# Nanobody substitutions against a putative pterin-4-alpha-carbinolamine dehydratase

Target dehydratase: MTGLNNEKCEACRRDSPSVTEAEVAELKPQIPDWGLTDENGIPKLNRVFKFKDFQLAMDFTNRLGELAEEQGHHPRLITEWGRVQVTWWTHKIRNLHRNDFVMAAKSDQIFENIPQE

Starting nanobody (VHH): EVQLVESGGGLVQPGGSLRLSCAASGFTFGYFYMSWVRQAPGKGLEWVAVISGSGSEIDYVDSVKGRFTISRDNAKKSLYLQMNSLRAEDTAVYYCARVDVIMSDGGEIRIQVRGQGTLVTVSS

The site spanned a target helix carrying Val24 and Lys28, a loop around Asp33, and neighbouring strands. In the binder's CDR1, Tyr31 lay against target Val24, Lys28 and Leu36, Phe32 against target Leu36, and Tyr33 against target Gly35. In CDR2, Ser54 and Ser56 hydrogen-bonded to target Asp33. In CDR3, Val101 met target Glu39 and Ile102 met target Gln85.

Every structure and binding effect described here was computed, not measured. Numbering is sequential along each chain, without an antibody scheme. Each candidate carried binder substitutions made on the incumbent, the best design so far, and was compared with it.

## CDR1 and its surroundings

Carrying Tyr31→Ser, the binder formed a far weaker predicted interaction than the incumbent. Tyrosine had bridged target Val24, Lys28 and Leu36, with a main-chain hydrogen bond to that leucine. The serine variant could not be placed reliably, suggesting that the arrangement depended on the tyrosine side chain.

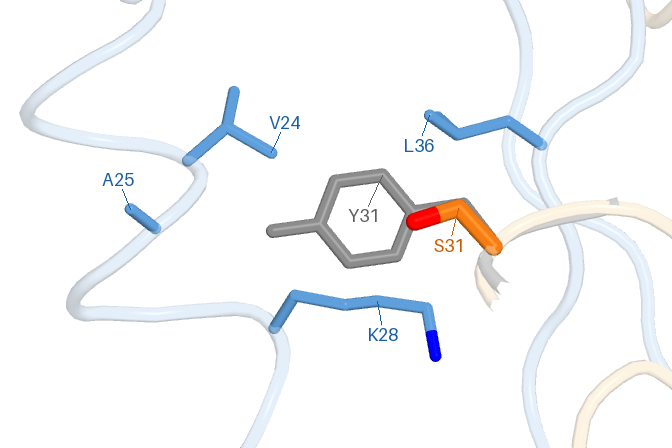
Tyr31→Ser overlaid on the earlier pose, with the old side chain gray, the new one orange, and target Val24, Ala25, Lys28 and Leu36 blue. Only one of the repeated predictions is pictured each time, with dashes for its possible hydrogen bonds; some don't hold up in repeat predictions, and the text doesn't count them.

With Tyr33→Ser and Glu57→Tyr, predicted engagement faded. Binder Tyr33 had covered target Gly35, while Glu57 in CDR2 had only grazed target Val48 and Lys50. No dependable pose emerged, and the loss could not be assigned to either substitution alone.

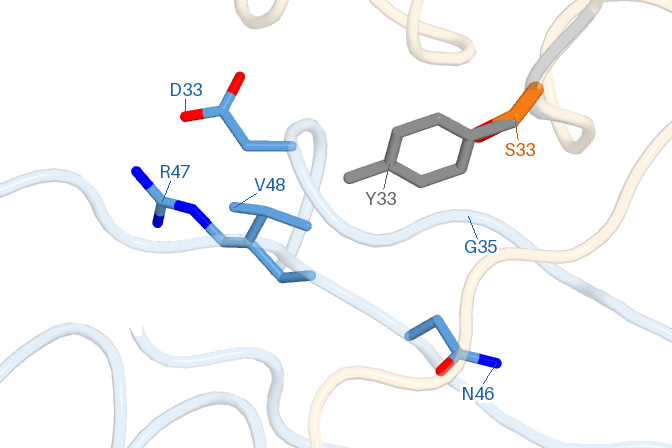
Tyr33→Ser overlaid on the earlier pose, near target Asp33, Gly35, Arg47 and Val48.

With Tyr31→Phe included, the binder was expected to fall far short of the incumbent. Phenylalanine kept the ring that had rested on target Val24, Lys28 and Leu36, yet the binder's placement became uncertain. The tyrosine hydroxyl therefore seemed important, although the contacts did not show why.

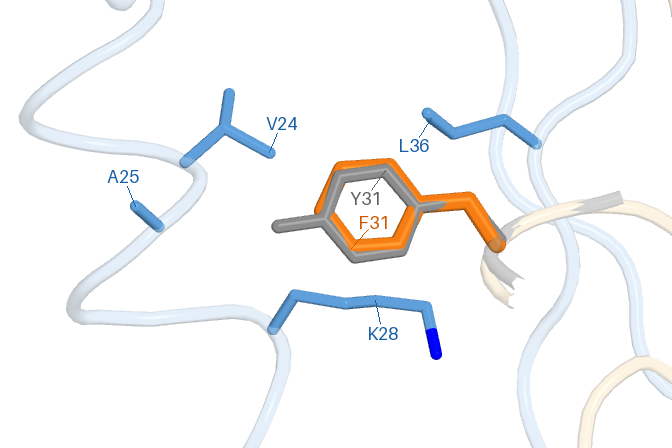
Tyr31→Phe overlaid on the earlier pose, beside target Val24, Ala25, Lys28 and Leu36.

Carrying Thr28→Asn, the binder had a much weaker modelled interaction than the incumbent. This CDR1 threonine had no lasting contact with the target, so lost contacts could not explain the variant's lack of a reliable pose. An effect on loop shape was one possibility.

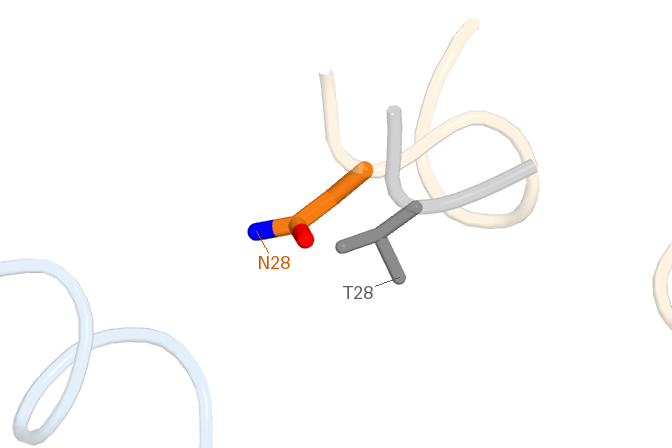
Thr28→Asn, with no target residue near enough to draw.

The Tyr33→His variant's predicted engagement remained steady, and the incumbent stayed. Where tyrosine had rested on target Gly35, histidine brushed target Asp33, Trp34, Gly35 and Asn46. A smaller aromatic ring was apparently adequate at this stage.

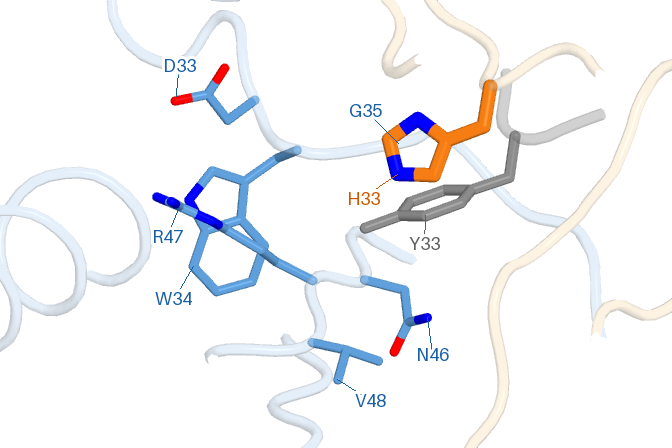
Tyr33→His among target Asp33, Trp34, Gly35 and Asn46.

## The target's Asp33 loop and adjoining strands

With Gly53→Pro, the binder was predicted to outbind the incumbent, and it took over that role. The CDR2 glycine had made no persistent contact, whereas proline sat against target Asp33. Its ring added contact surface and may also have restricted the loop to a suitable shape.

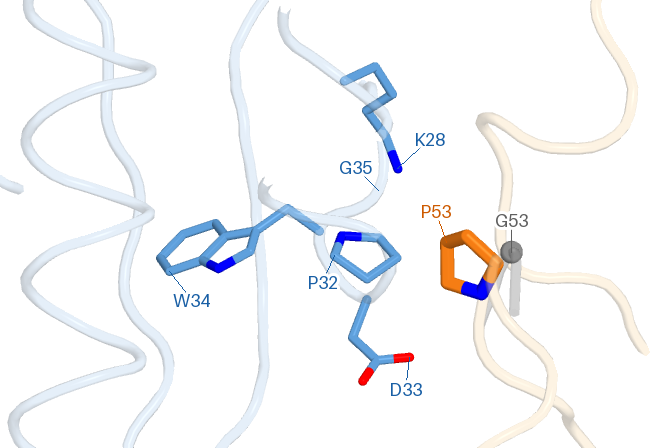
Gly53→Pro beside target Pro32, Asp33, Trp34 and Gly35.

Carrying Ser54→Gly, the binder formed a stronger predicted interaction and became the incumbent. Serine had leaned on target Pro32 and hydrogen-bonded to target Asp33. Glycine instead used its backbone to bond with the former's main chain and with the aspartate. Its flexibility plausibly let the turn settle closer.

Nearby, binder Ser52 now pressed on target Asp33, binder Pro53 reached target Trp34, and binder Tyr33 hydrogen-bonded to the backbone of target Val48. Binder Glu57 also no longer held its negative charge near target Asp33.

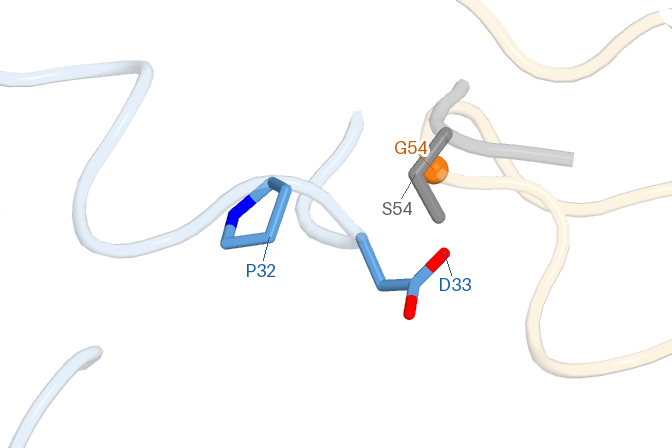
Ser54→Gly beside target Pro32 and Asp33.

The Phe32→Tyr variant's computed engagement held level, and it was not kept. Either ring at this CDR1 position lay on target Leu36, so the added hydroxyl appeared to contribute little.

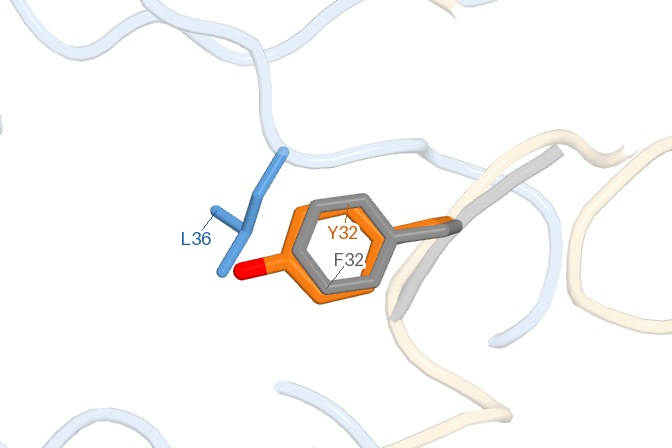
Phe32→Tyr beside target Leu36.

With Glu57→Asp and Ile58→Met in CDR2, the binder was expected to outbind the incumbent, and both were carried forward. The shorter acid kept a salt bridge to target Arg47, and binder position 58 kept its backbone hydrogen bond to target Lys50.

The differences appeared in CDR3. Binder Asp100 gained a main-chain bond with target Asp38, and binder Ile102 gained contact with target Thr37 and a backbone bond to target Gln85, which binder Met103 stopped touching. The pair may have subtly reseated the binder, but neither substitution was tested alone.

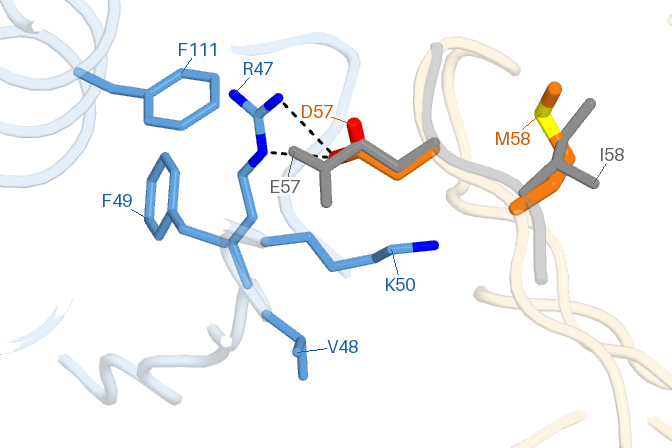
Glu57→Asp and Ile58→Met near target Arg47, Val48, Phe49 and Lys50.

## CDR3 on the strands and CDR2 at the loop

Carrying Met58→Trp and Ile102→Gln, the binder roughly matched the incumbent's predicted interaction, and neither was kept. The bond from binder position 58 to target Lys50 survived, as suits a backbone contact. Isoleucine had nestled against target Thr37, Asn46 and Gln85, whereas glutamine only skimmed the last.

Binder Val101 possibly compensated by touching target Val48 and bonding through its backbone to target Gln85. Binder Asp100 traded its bond with target Asp38 for contact with target Thr37.

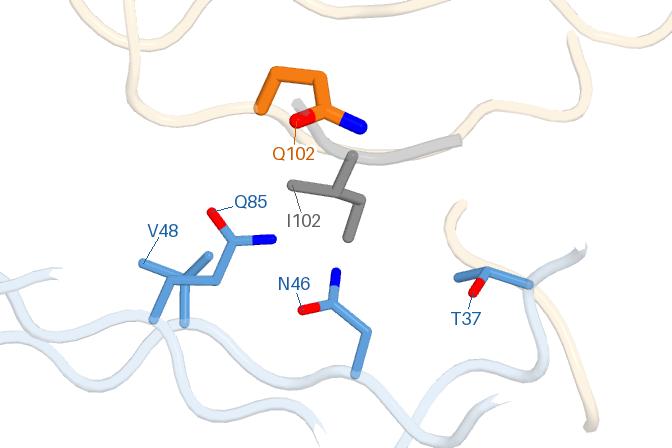
Ile102→Gln among target Thr37, Asn46, Val48 and Gln85.

The Ser104→Tyr variant's modelled engagement stayed about the same, leaving the incumbent in place. Both side chains rested on target Ile78, so the extra bulk found no new partner. Binder Asp100 and Ile102 lost their backbone bonds while binder Val101 gained one to target Gln85, part of a rearrangement that seemed to balance out.

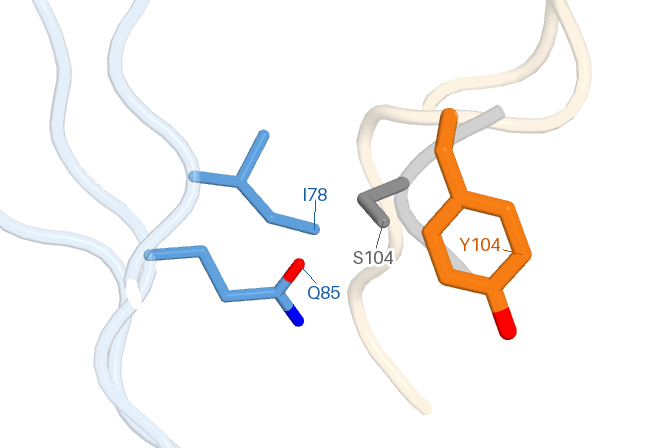
Ser104→Tyr near target Ile78 and Gln85.

With Asp100→His and Ile102→Gln, the binder was predicted to track the incumbent closely, and did not replace it. Histidine touched and hydrogen-bonded to target Thr37, giving up the main-chain bond to target Asp38. Glutamine lost isoleucine's packing but hydrogen-bonded to target Gln85, and binder Val101 added backbone bonds to target Asn46 and Gln85. The new polar contacts apparently only offset the losses.

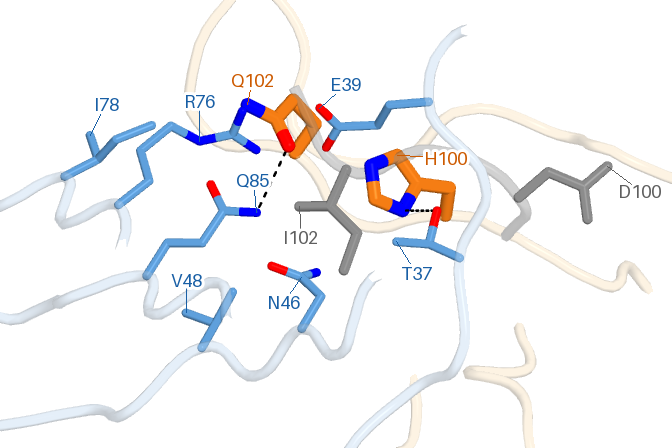
Asp100→His and Ile102→Gln near target Thr37, Glu39, Asn46 and Gln85.

Carrying Ser52→Asp and Ser104→Arg, the binder formed a far weaker computed interaction than the incumbent. Binder Ser52 had hydrogen-bonded to target Asp33, and aspartate put a like charge there instead. Arginine left target Ile78 and only grazed target Glu80 and Arg83.

The pose shifted: binder Pro53 came off target Asp33 and Trp34, and binder Gly54 lost its bond to target Pro32, although binder Asp57 gained a salt bridge to target Lys50. Charge repulsion was a plausible cause, but the arginine's share was unknown.

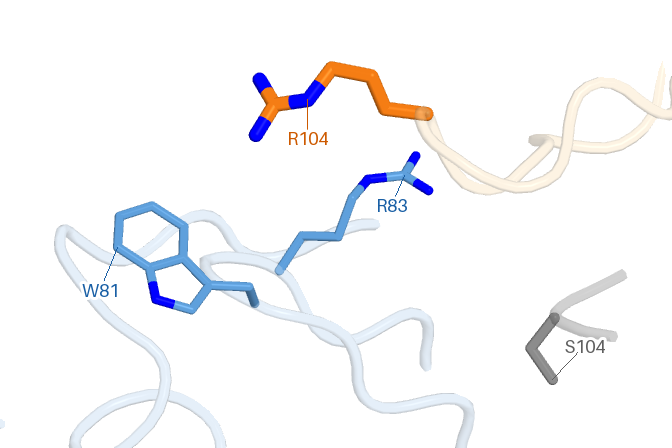
Ser104→Arg near target Trp81 and Arg83, with the old binder overlaid on the new pose.

The Asp100→Tyr variant's predicted engagement was essentially unchanged, and the incumbent remained. The ring lay across target Thr37 and Asp38 in place of the main-chain bond. That surface perhaps made up for binder Asp59 losing its salt bridge to target Lys50 and binder Ile102 loosening its hold on target Thr37 and Gln85.

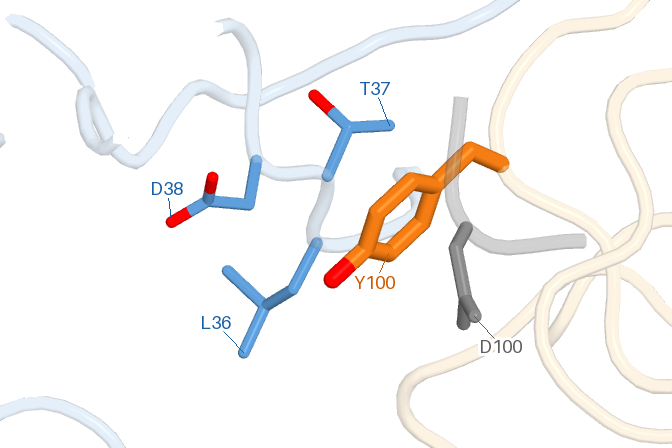
Asp100→Tyr beside target Leu36, Thr37 and Asp38.

With Ser52→Gly, the binder was expected to underperform the incumbent. Serine's packing and hydrogen bond with target Asp33 disappeared, as did the backbone bonds from binder Gly54, Gly55 and Ser56 to the same residue. The small, neutral hydroxyl probably organised the whole turn around the target's carboxylate.

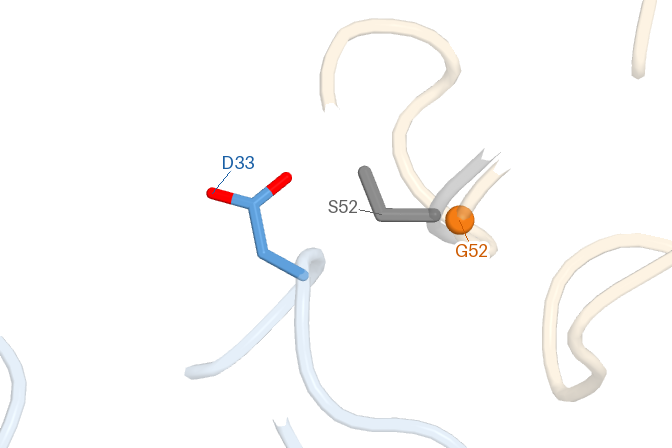
Ser52→Gly beside target Asp33.

Carrying Gly55→Arg, the binder had a weaker predicted interaction than the incumbent. Arginine kept the backbone bond to target Asp33 but formed no salt bridge with it. Binder Ser52 eased away from that aspartate, and binder Asp57 switched its salt bridge from target Arg47 to target Lys50. A bulky residue may have distorted a turn suited to glycine.

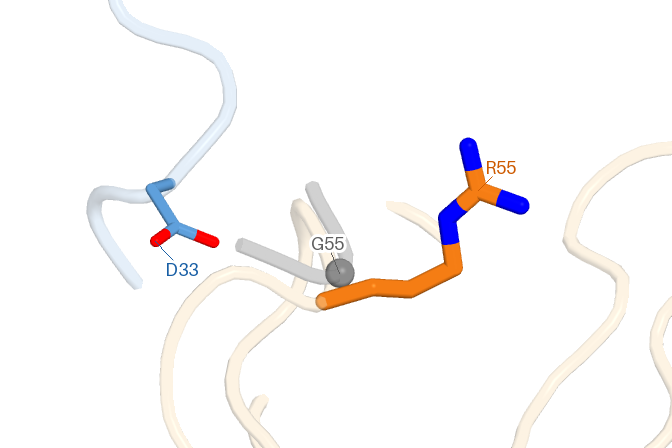
Gly55→Arg beside target Asp33.

## The whole interface

The best design combined Gly53→Pro, Ser54→Gly, Glu57→Asp and Ile58→Met, all in CDR2. It had a confidently modelled interface and was predicted to bind far better than the starting nanobody.

Final sequence: EVQLVESGGGLVQPGGSLRLSCAASGFTFGYFYMSWVRQAPGKGLEWVAVISPGGSDMDYVDSVKGRFTISRDNAKKSLYLQMNSLRAEDTAVYYCARVDVIMSDGGEIRIQVRGQGTLVTVSS

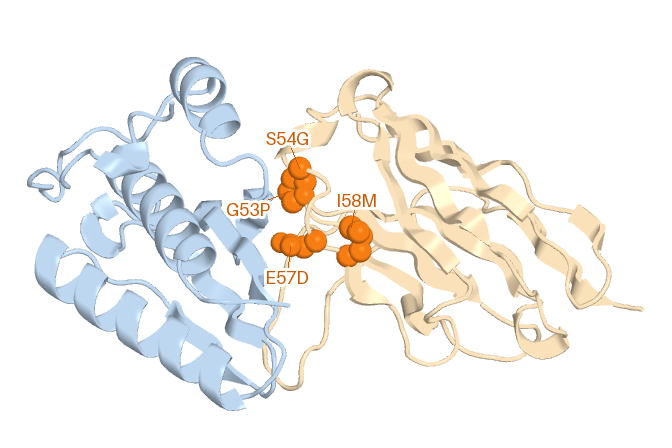
The final complex, with the target pale blue, the binder pale orange, and side chains that differ from the start as orange spheres.

The predictions favoured a compact CDR2 turn around target Asp33: serine at binder position 52, proline at 53, glycines at 54 and 55, and Ser56 adding hydrogen bonds. Beside it, binder Asp57 and Asp59 paired with target Arg47 and Lys50, with Asp57 and Met58 supported only as a joint change. In CDR1 they favoured tyrosine specifically at 31, against the target helix and Leu36, and threonine at 28, while accepting alternative aromatic rings at 32 and 33. CDR3 positions 100, 102 and 104 tolerated several replacements without predicted gain.

The predictions argued against replacing binder Tyr31 or Thr28, removing the Ser52 side chain, or putting arginine at 55. Less certainly, they also disfavoured an acid facing target Asp33.